Shaping a nanobody against peptidoglycan-associated lipoprotein

The site on this peptidoglycan-associated lipoprotein from Halobacteriovoraceae poses a mixed chemical problem. Its strands and loops set charged side chains beside hydrophobic ones, so a binder must cover greasy patches while replacing the water it strips from polar groups. All structures and changes in binding described here are computed, not measured.

Target sequence: MDASDVDLELNADSDSGKTGPLQTVNFAYNSASLSSATKDKLRAAATFLKAASSVEVQVEGHCDERGGVQYNLALGERRAKAVRNYLVALGVSGSRISTISFGKERPVAFGHDESAWSQNRRGNFVITAK

Starting nanobody: QVQLVESGGGLVQPGGSLRLSCAASRSTFRRYNDGWYRQAPGKERESVASHYILRDALYADSVKGRFTISRDNAKNTVYLQMNSLKPEDTAVYYCTTAYVKVDPLSWGQGTQVTVSS

In silico complex, binder last:
Amino acid sequence: MDASDVDLELNADSDSGKTGPLQTVNFAYNSASLSSATKDKLRAAATFLKAASSVEVQVEGHCDERGGVQYNLALGERRAKAVRNYLVALGVSGSRISTISFGKERPVAFGHDESAWSQNRRGNFVITAK
Amino acid sequence: QVQLVESGGGLVQPGGSLRLSCAASRSTFRRYNDGWYRQAPGKERESVASHYILRDALYADSVKGRFTISRDNAKNTVYLQMNSLKPEDTAVYYCTTAYVKVDPLSWGQGTQVTVSS
Repeated sequence: MDASDVDLELNADSDSGKTGPLQTVNFAYNSASLSSATKDKLRAAATFLKAASSVEVQVEGHCDERGGVQYNLALGERRAKAVRNYLVALGVSGSRISTISFGKERPVAFGHDESAWSQNRRGNFVITAK
Repeated sequence: QVQLVESGGGLVQPGGSLRLSCAASRSTFRRYNDGWYRQAPGKERESVASHYILRDALYADSVKGRFTISRDNAKNTVYLQMNSLKPEDTAVYYCTTAYVKVDPLSWGQGTQVTVSS
């Protein structure tokens, strides 16, 4: 348990809603750019991670279904790295943040429209140490 | 690099059942996320089921209620129980897994499932 009041569970992920200040971030179509809303979430995440020095995370990059498997693996990687790089710029040690891309292979929504696609374009945090 | 081996595929009649297994070559990495995918001839690979260890499993609409993902941590194996099989379930089935701090996403070689009379 870190110095925070947040009770984190190992292997919990932010898509579950159970990772406190570590929240899933979303992306626009075909983009790895961080929106202002995403940057707000990442500032809160960085504040938490700096206070809870034993916590480590893996950032998963995810895409919607459009496009090929390999294209989306690369896009997911760019998304995960954009998140990691921003947290590092905010003062979180890079050794505490790993990245992985799932491309389009781990949807959280299975529809074929924007209501599903917008949910799938995301960066998901996984607690890998505490 | 972790090696995954799928097994349990075969030829089955409509309405039948199969249990697919996915064994990992290494037991020392901590798995947190497992998935099953399938690819029919001439089609793109599609997600069938996914399971983050601390959440309820998610299923594609086409298989919901018929397929169940599960795991046996002692055997480092994940399963896909497939019931009420239909001809449209015919495909090569692949498992994937994610490990904490292991870069390449692991993929298996696949196991063929054929549903026909």

Residues are numbered sequentially along each chain, not by an antibody scheme. Every swap is in the binder, and each candidate is built on and compared with the current lead, initially the starting nanobody.

Problem: If the starting nanobody acquires P104F in CDR3, which way does binding move?

Solution: Upward, by prediction, and P104F is carried forward. Pro104 has no steady contact, whereas Phe104 grazes the target's Ile100. A little hydrophobic cover or a freer backbone may help, but so light a touch hardly explains the gain.

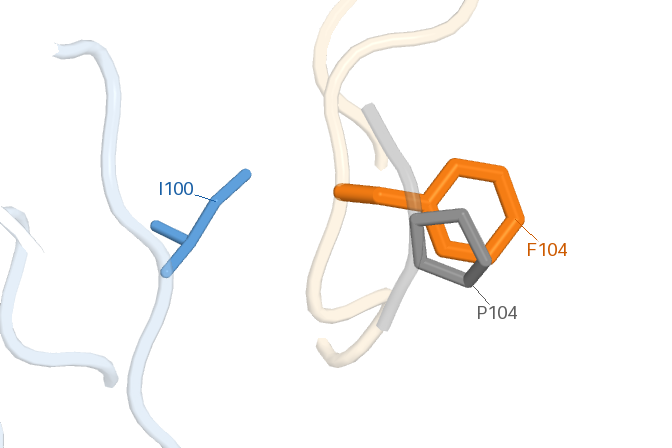
P104F beside the target's Ile100, with the old side chain gray, the new one orange and target residues blue. These views use one predicted model apiece and draw its polar contacts as dashes; the text counts only contacts that most of the models share.

Problem: Is the F104Y candidate a weaker or stronger partner?

Solution: Neither, as modelled, so Phe104 stays. Tyrosine brushes the target's Ile100 just as phenylalanine does, and its hydroxyl appears to find no partner.

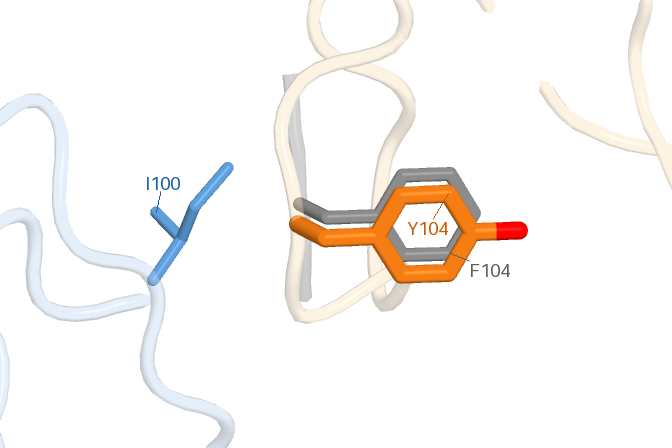
F104Y beside the target's Ile100.

Problem: Would Y32W/F104L bind any differently from the current lead?

Solution: Yes, it is predicted to bind far more weakly. In CDR1, Tyr32 rests against the target's Asn11, Glu60 and Val126 and hydrogen-bonds to Gln58 and Glu60. Tryptophan keeps only the Asn11 and Val126 packing, and the binder's Arg30 loses its hold on the target's Leu10, Asn11 and Thr128. Leu104 still grazes the target's Ile100, so the larger, hydroxyl-free ring at 32 is the likelier cause, though neither swap is isolated.

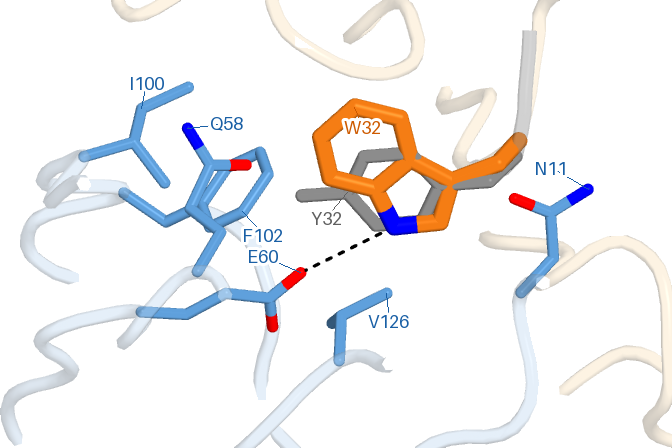
Y32W among the target's Asn11, Gln58, Glu60 and Val126.

Problem: Would N33W/V102N tighten or loosen the grip?

Solution: The prediction is a much looser grip, with no reliable bound arrangement. Asn33 in CDR1 packs against and hydrogen-bonds to the target's Arg106, while Val102 in CDR3 only skims its Gln58 and Ile100. Tryptophan may crowd the arginine, but either swap could contribute.

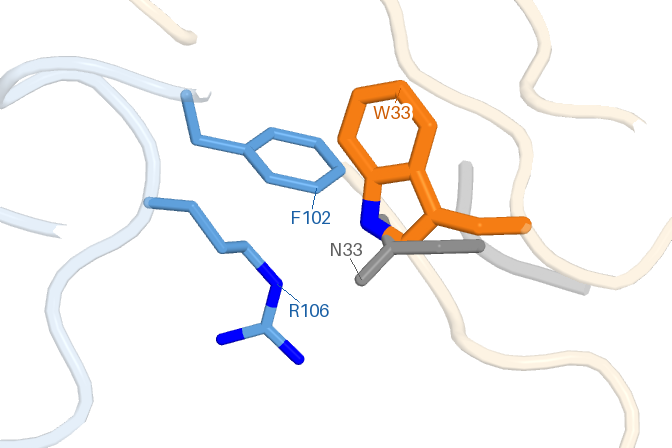
N33W near the target's Phe102 and Arg106.

Problem: What is the expected outcome of R55K/Y99R?

Solution: Binding is expected to be greatly impaired, and the complex cannot be placed with confidence. Arg55 in CDR2 forms a salt bridge with the target's Asp13 and leans on its Ser16, while Tyr99 in CDR3 grazes its Gln58. Lysine keeps the charge but lacks arginine's broad hydrogen-bonding head. That may matter, as may the new charge at 99.

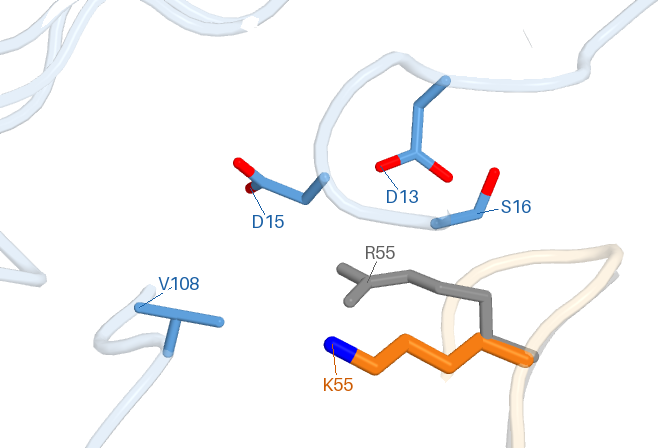
R55K, overlaid on the earlier design's pose, near the target's Asp13, Asp15 and Ser16.

Problem: If the current lead takes on Y32H/K101Y, where does binding go?

Solution: Sharply downward, by prediction. His32 keeps the hydrogen bond to the target's Gln58 but no longer reaches Glu60. In CDR3, Lys101 has a salt bridge to the target's Glu56 and a backbone bond to Gln58, which tyrosine trades for hydrogen bonds to Glu56 and the Thr128 backbone. Both target carboxylates plausibly end up less well paired.

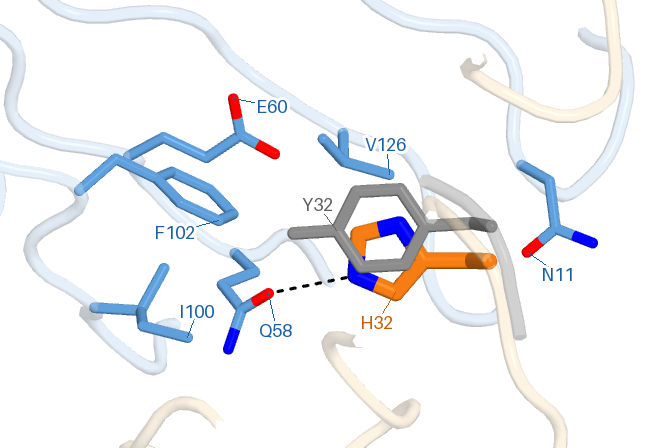
Y32H among the target's Asn11, Gln58, Glu60 and Val126.

Problem: Does Y52F in CDR2 make a weaker or stronger partner?

Solution: Weaker, as modelled. Tyr52 lies against the target's Asp13 and Glu60 and hydrogen-bonds to Glu60, whereas phenylalanine holds no lasting contact. The binder's Leu54 also slips from the target's Glu9 and Asn11. Only a hydroxyl is removed, which suggests that it anchors the ring in this acidic patch.

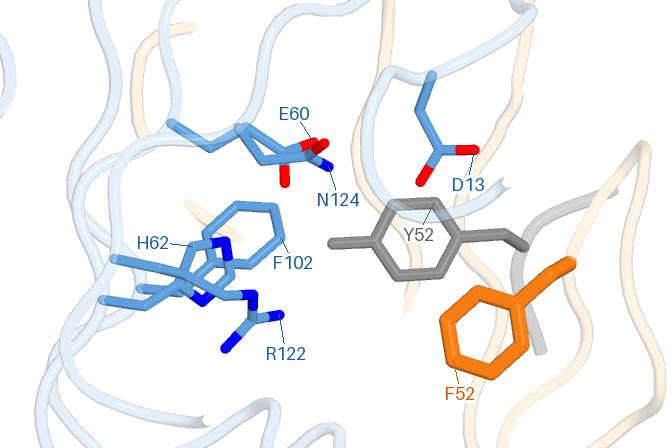
Y52F near the target's Asp13, Glu60 and His62.

Problem: Would Y32K/K101H change how well the nanobody binds?

Solution: Yes, computed binding is far weaker, with no dependable placement. The swaps remove Tyr32's ring and hydroxyl from the target's Glu60, and Lys101's charge from its Glu56. A flexible lysine and a short, mostly neutral histidine seem poor replacements, though their effects cannot be separated.

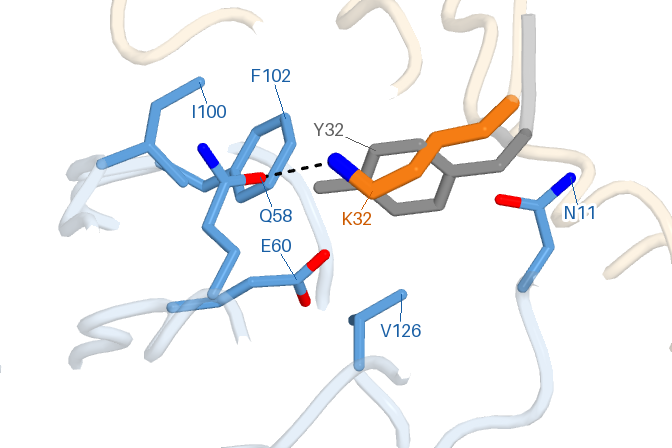
Y32K among the target's Asn11, Gln58, Glu60 and Val126.

Problem: Does L58I/K101Q tighten or loosen the hold?

Solution: It is predicted to loosen it. In CDR2, Ile58 covers the target's Val108 and Phe110 as leucine does. Gln101, however, loses lysine's contacts with the target's Glu56, Gln58 and Thr128. The missing salt bridge is the likelier cause, although isoleucine's branching could contribute.

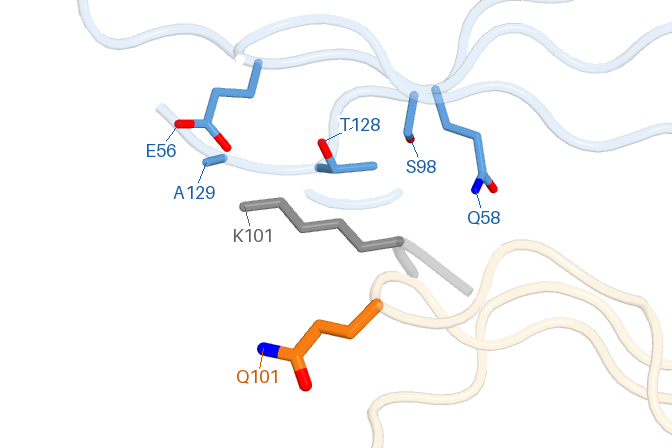
K101Q near the target's Glu56, Gln58 and Thr128.

Problem: How should D103T/F104Y compare with the current lead?

Solution: Predicted binding is comparable, so neither swap is kept. Asp103 in CDR3 only skims the target's Thr99 and Ile100, while threonine settles against Thr99. Tyr104 again brushes Ile100. The binder's Leu58 loses the target's Val108, perhaps offsetting the new packing.

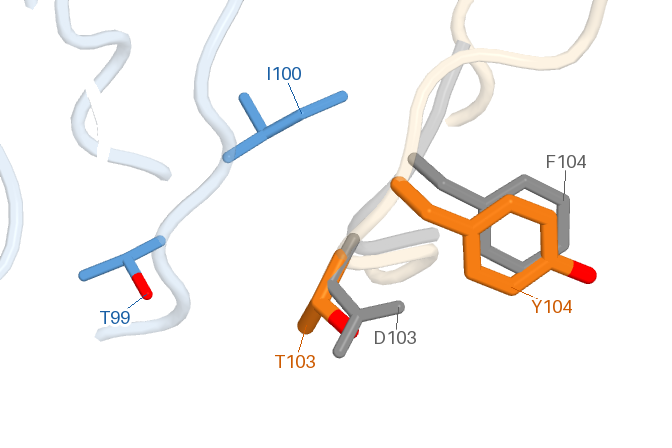
D103T/F104Y beside the target's Thr99 and Ile100.

Problem: Which way does binding move with G35Q/F104A?

Solution: Downward, in the prediction. Gly35 in CDR1 scarcely meets the target's Arg106, whereas glutamine hydrogen-bonds to it and to the Glu105 backbone. However, the binder's Tyr37 loses its bond to the Arg106 backbone, and Ala104, though still grazing the target's Ile100, lacks a ring. Either loss may outweigh the added bonds.

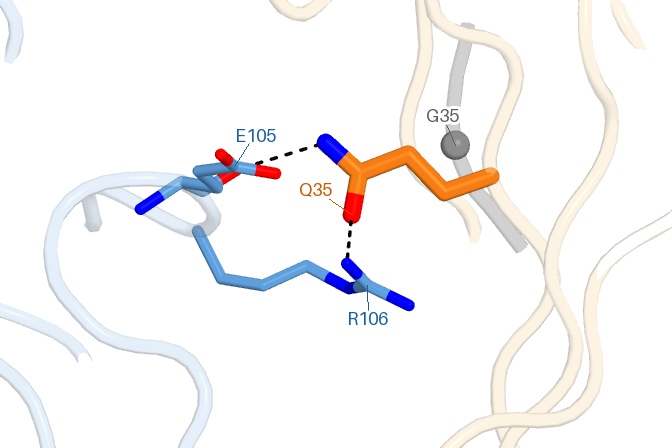
G35Q beside the target's Glu105 and Arg106.

Problem: Is G35D/Y52G a weaker or stronger partner?

Solution: Far weaker, as computed, and its position on the target is uncertain. Glycine removes the Tyr52 side chain that engages the target's Asp13 and Glu60. Aspartate at 35 could pair with the target's Arg106, but might instead be repelled by its Glu105. Either swap may do harm.

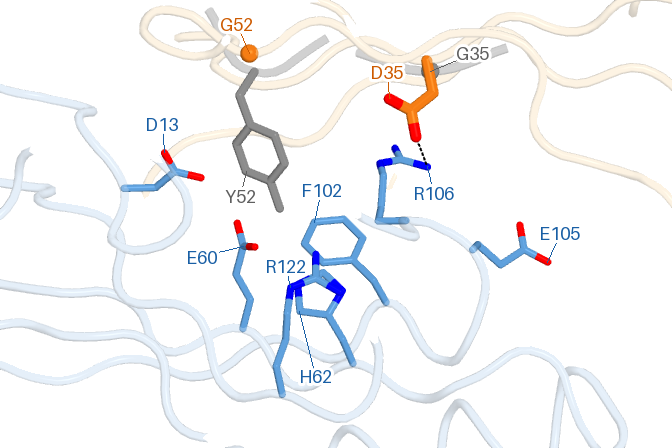
G35D/Y52G with the target's Asp13, Glu60, Glu105 and Arg106.

Problem: Would Y32F/G35K bind any differently?

Solution: Yes, far more weakly by prediction, with no trustworthy bound structure. Phe32 lacks the hydroxyl for bonding to the target's Gln58 and Glu60, and Lys35 would bring bulk and positive charge near its Arg106. Both are plausible penalties.

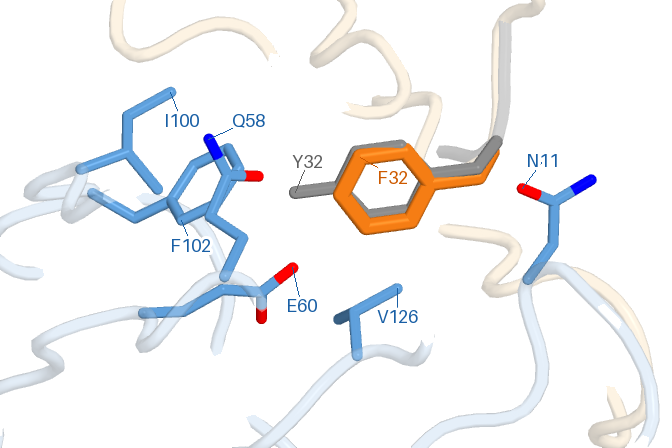
Y32F among the target's Asn11, Gln58, Glu60 and Val126.

Problem: Would Y59W/D103E tighten or loosen the grip?

Solution: The modelled grip tightens, and both swaps join the current lead. Where aspartate makes only glancing contact, Glu103 packs against the target's Ser98 and Thr99 and hydrogen-bonds to the Thr99 backbone. The binder's Leu105 also gains the target's Ile100. Trp59 in CDR2 merely brushes the target's Phe110, like tyrosine, so glutamate's longer reach is the likelier, though unproven, explanation.

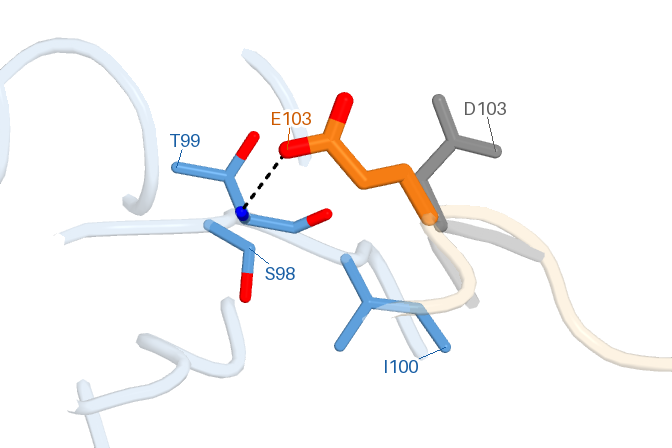
D103E beside the target's Ser98, Thr99 and Ile100.

Problem: What outcome is expected from N33S/T97L?

Solution: Predicted binding is greatly improved, and both swaps are carried forward. Ser33 keeps the hydrogen bond to the target's Arg106 but sheds asparagine's packing, while Leu97 in CDR3, like threonine, hardly meets that arginine. The binder's Ser50 now packs against the target's Arg106 and Pro107 and bonds to the Pro107 backbone, although Tyr37 and Tyr52 give up some contact. A smaller residue at 33 may let this target loop settle closer, or leucine may steady CDR3.

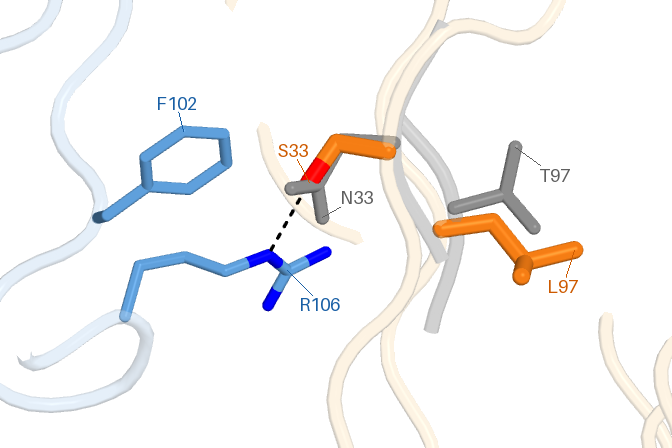
N33S/T97L near the target's Phe102 and Arg106.

Problem: If the current lead acquires Y99I/L105K in CDR3, where does binding go?

Solution: Downward, as modelled, so the swaps are dropped. Leu105 lies across the target's Ile100, Phe102 and Glu105, and lysine exchanges that packing for a salt bridge to Glu105. The binder's Glu103 also loses its bond to the target's Thr99, while Ile99, like tyrosine, only grazes Gln58. The charge pair probably fails to repay the lost hydrophobic cover, though Y99I may share the cost.

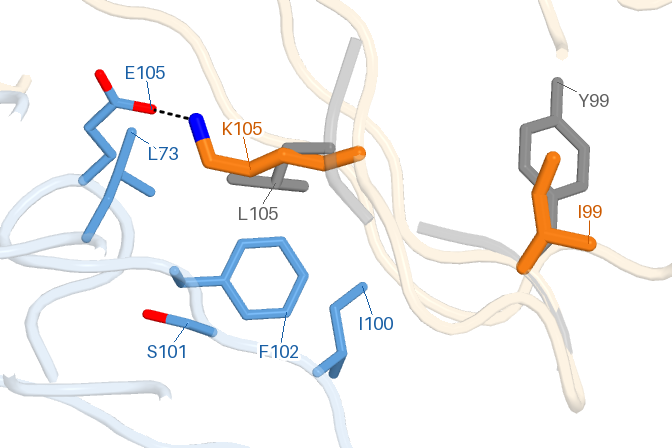
Y99I/L105K with the target's Ile100, Phe102 and Glu105.

The best design overall is N33S/Y59W/T97L/D103E/P104F, predicted to bind far better than the start, with a confidently modelled interface.

Final sequence: QVQLVESGGGLVQPGGSLRLSCAASRSTFRRYSDGWYRQAPGKERESVASHYILRDALWADSVKGRFTISRDNAKNTVYLQMNSLKPEDTAVYYCTLAYVKVEFLSWGQGTQVTVSS

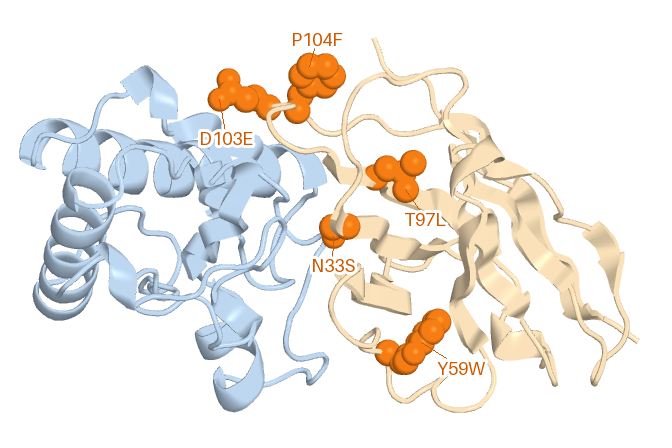
The final complex, with the target pale blue, the binder pale orange and the changed side chains as orange spheres.

The predictions favor precise partners for the target's acids: binder tyrosines at 32 and 52 for Glu60, Lys101 for Glu56 and Arg55 for Asp13. Among these, only the Tyr52 hydroxyl is tested alone. They also favor aliphatic cover, with the binder's Leu105 over the target's Ile100 and Phe102, and its Leu58 over Val108 and Phe110.

Elsewhere in the binder, they favor an aromatic ring at 104, Glu103 reaching the target's strand backbone together with Trp59, and a small polar Ser33 facing the target's Arg106 together with Leu97. They disfavor removing the key tyrosine hydroxyls or Lys101's charge. With the caution due to paired swaps, they also disfavor bulk at 33, long or charged replacements for Gly35, and trading hydrophobic packing at 105 for a salt bridge.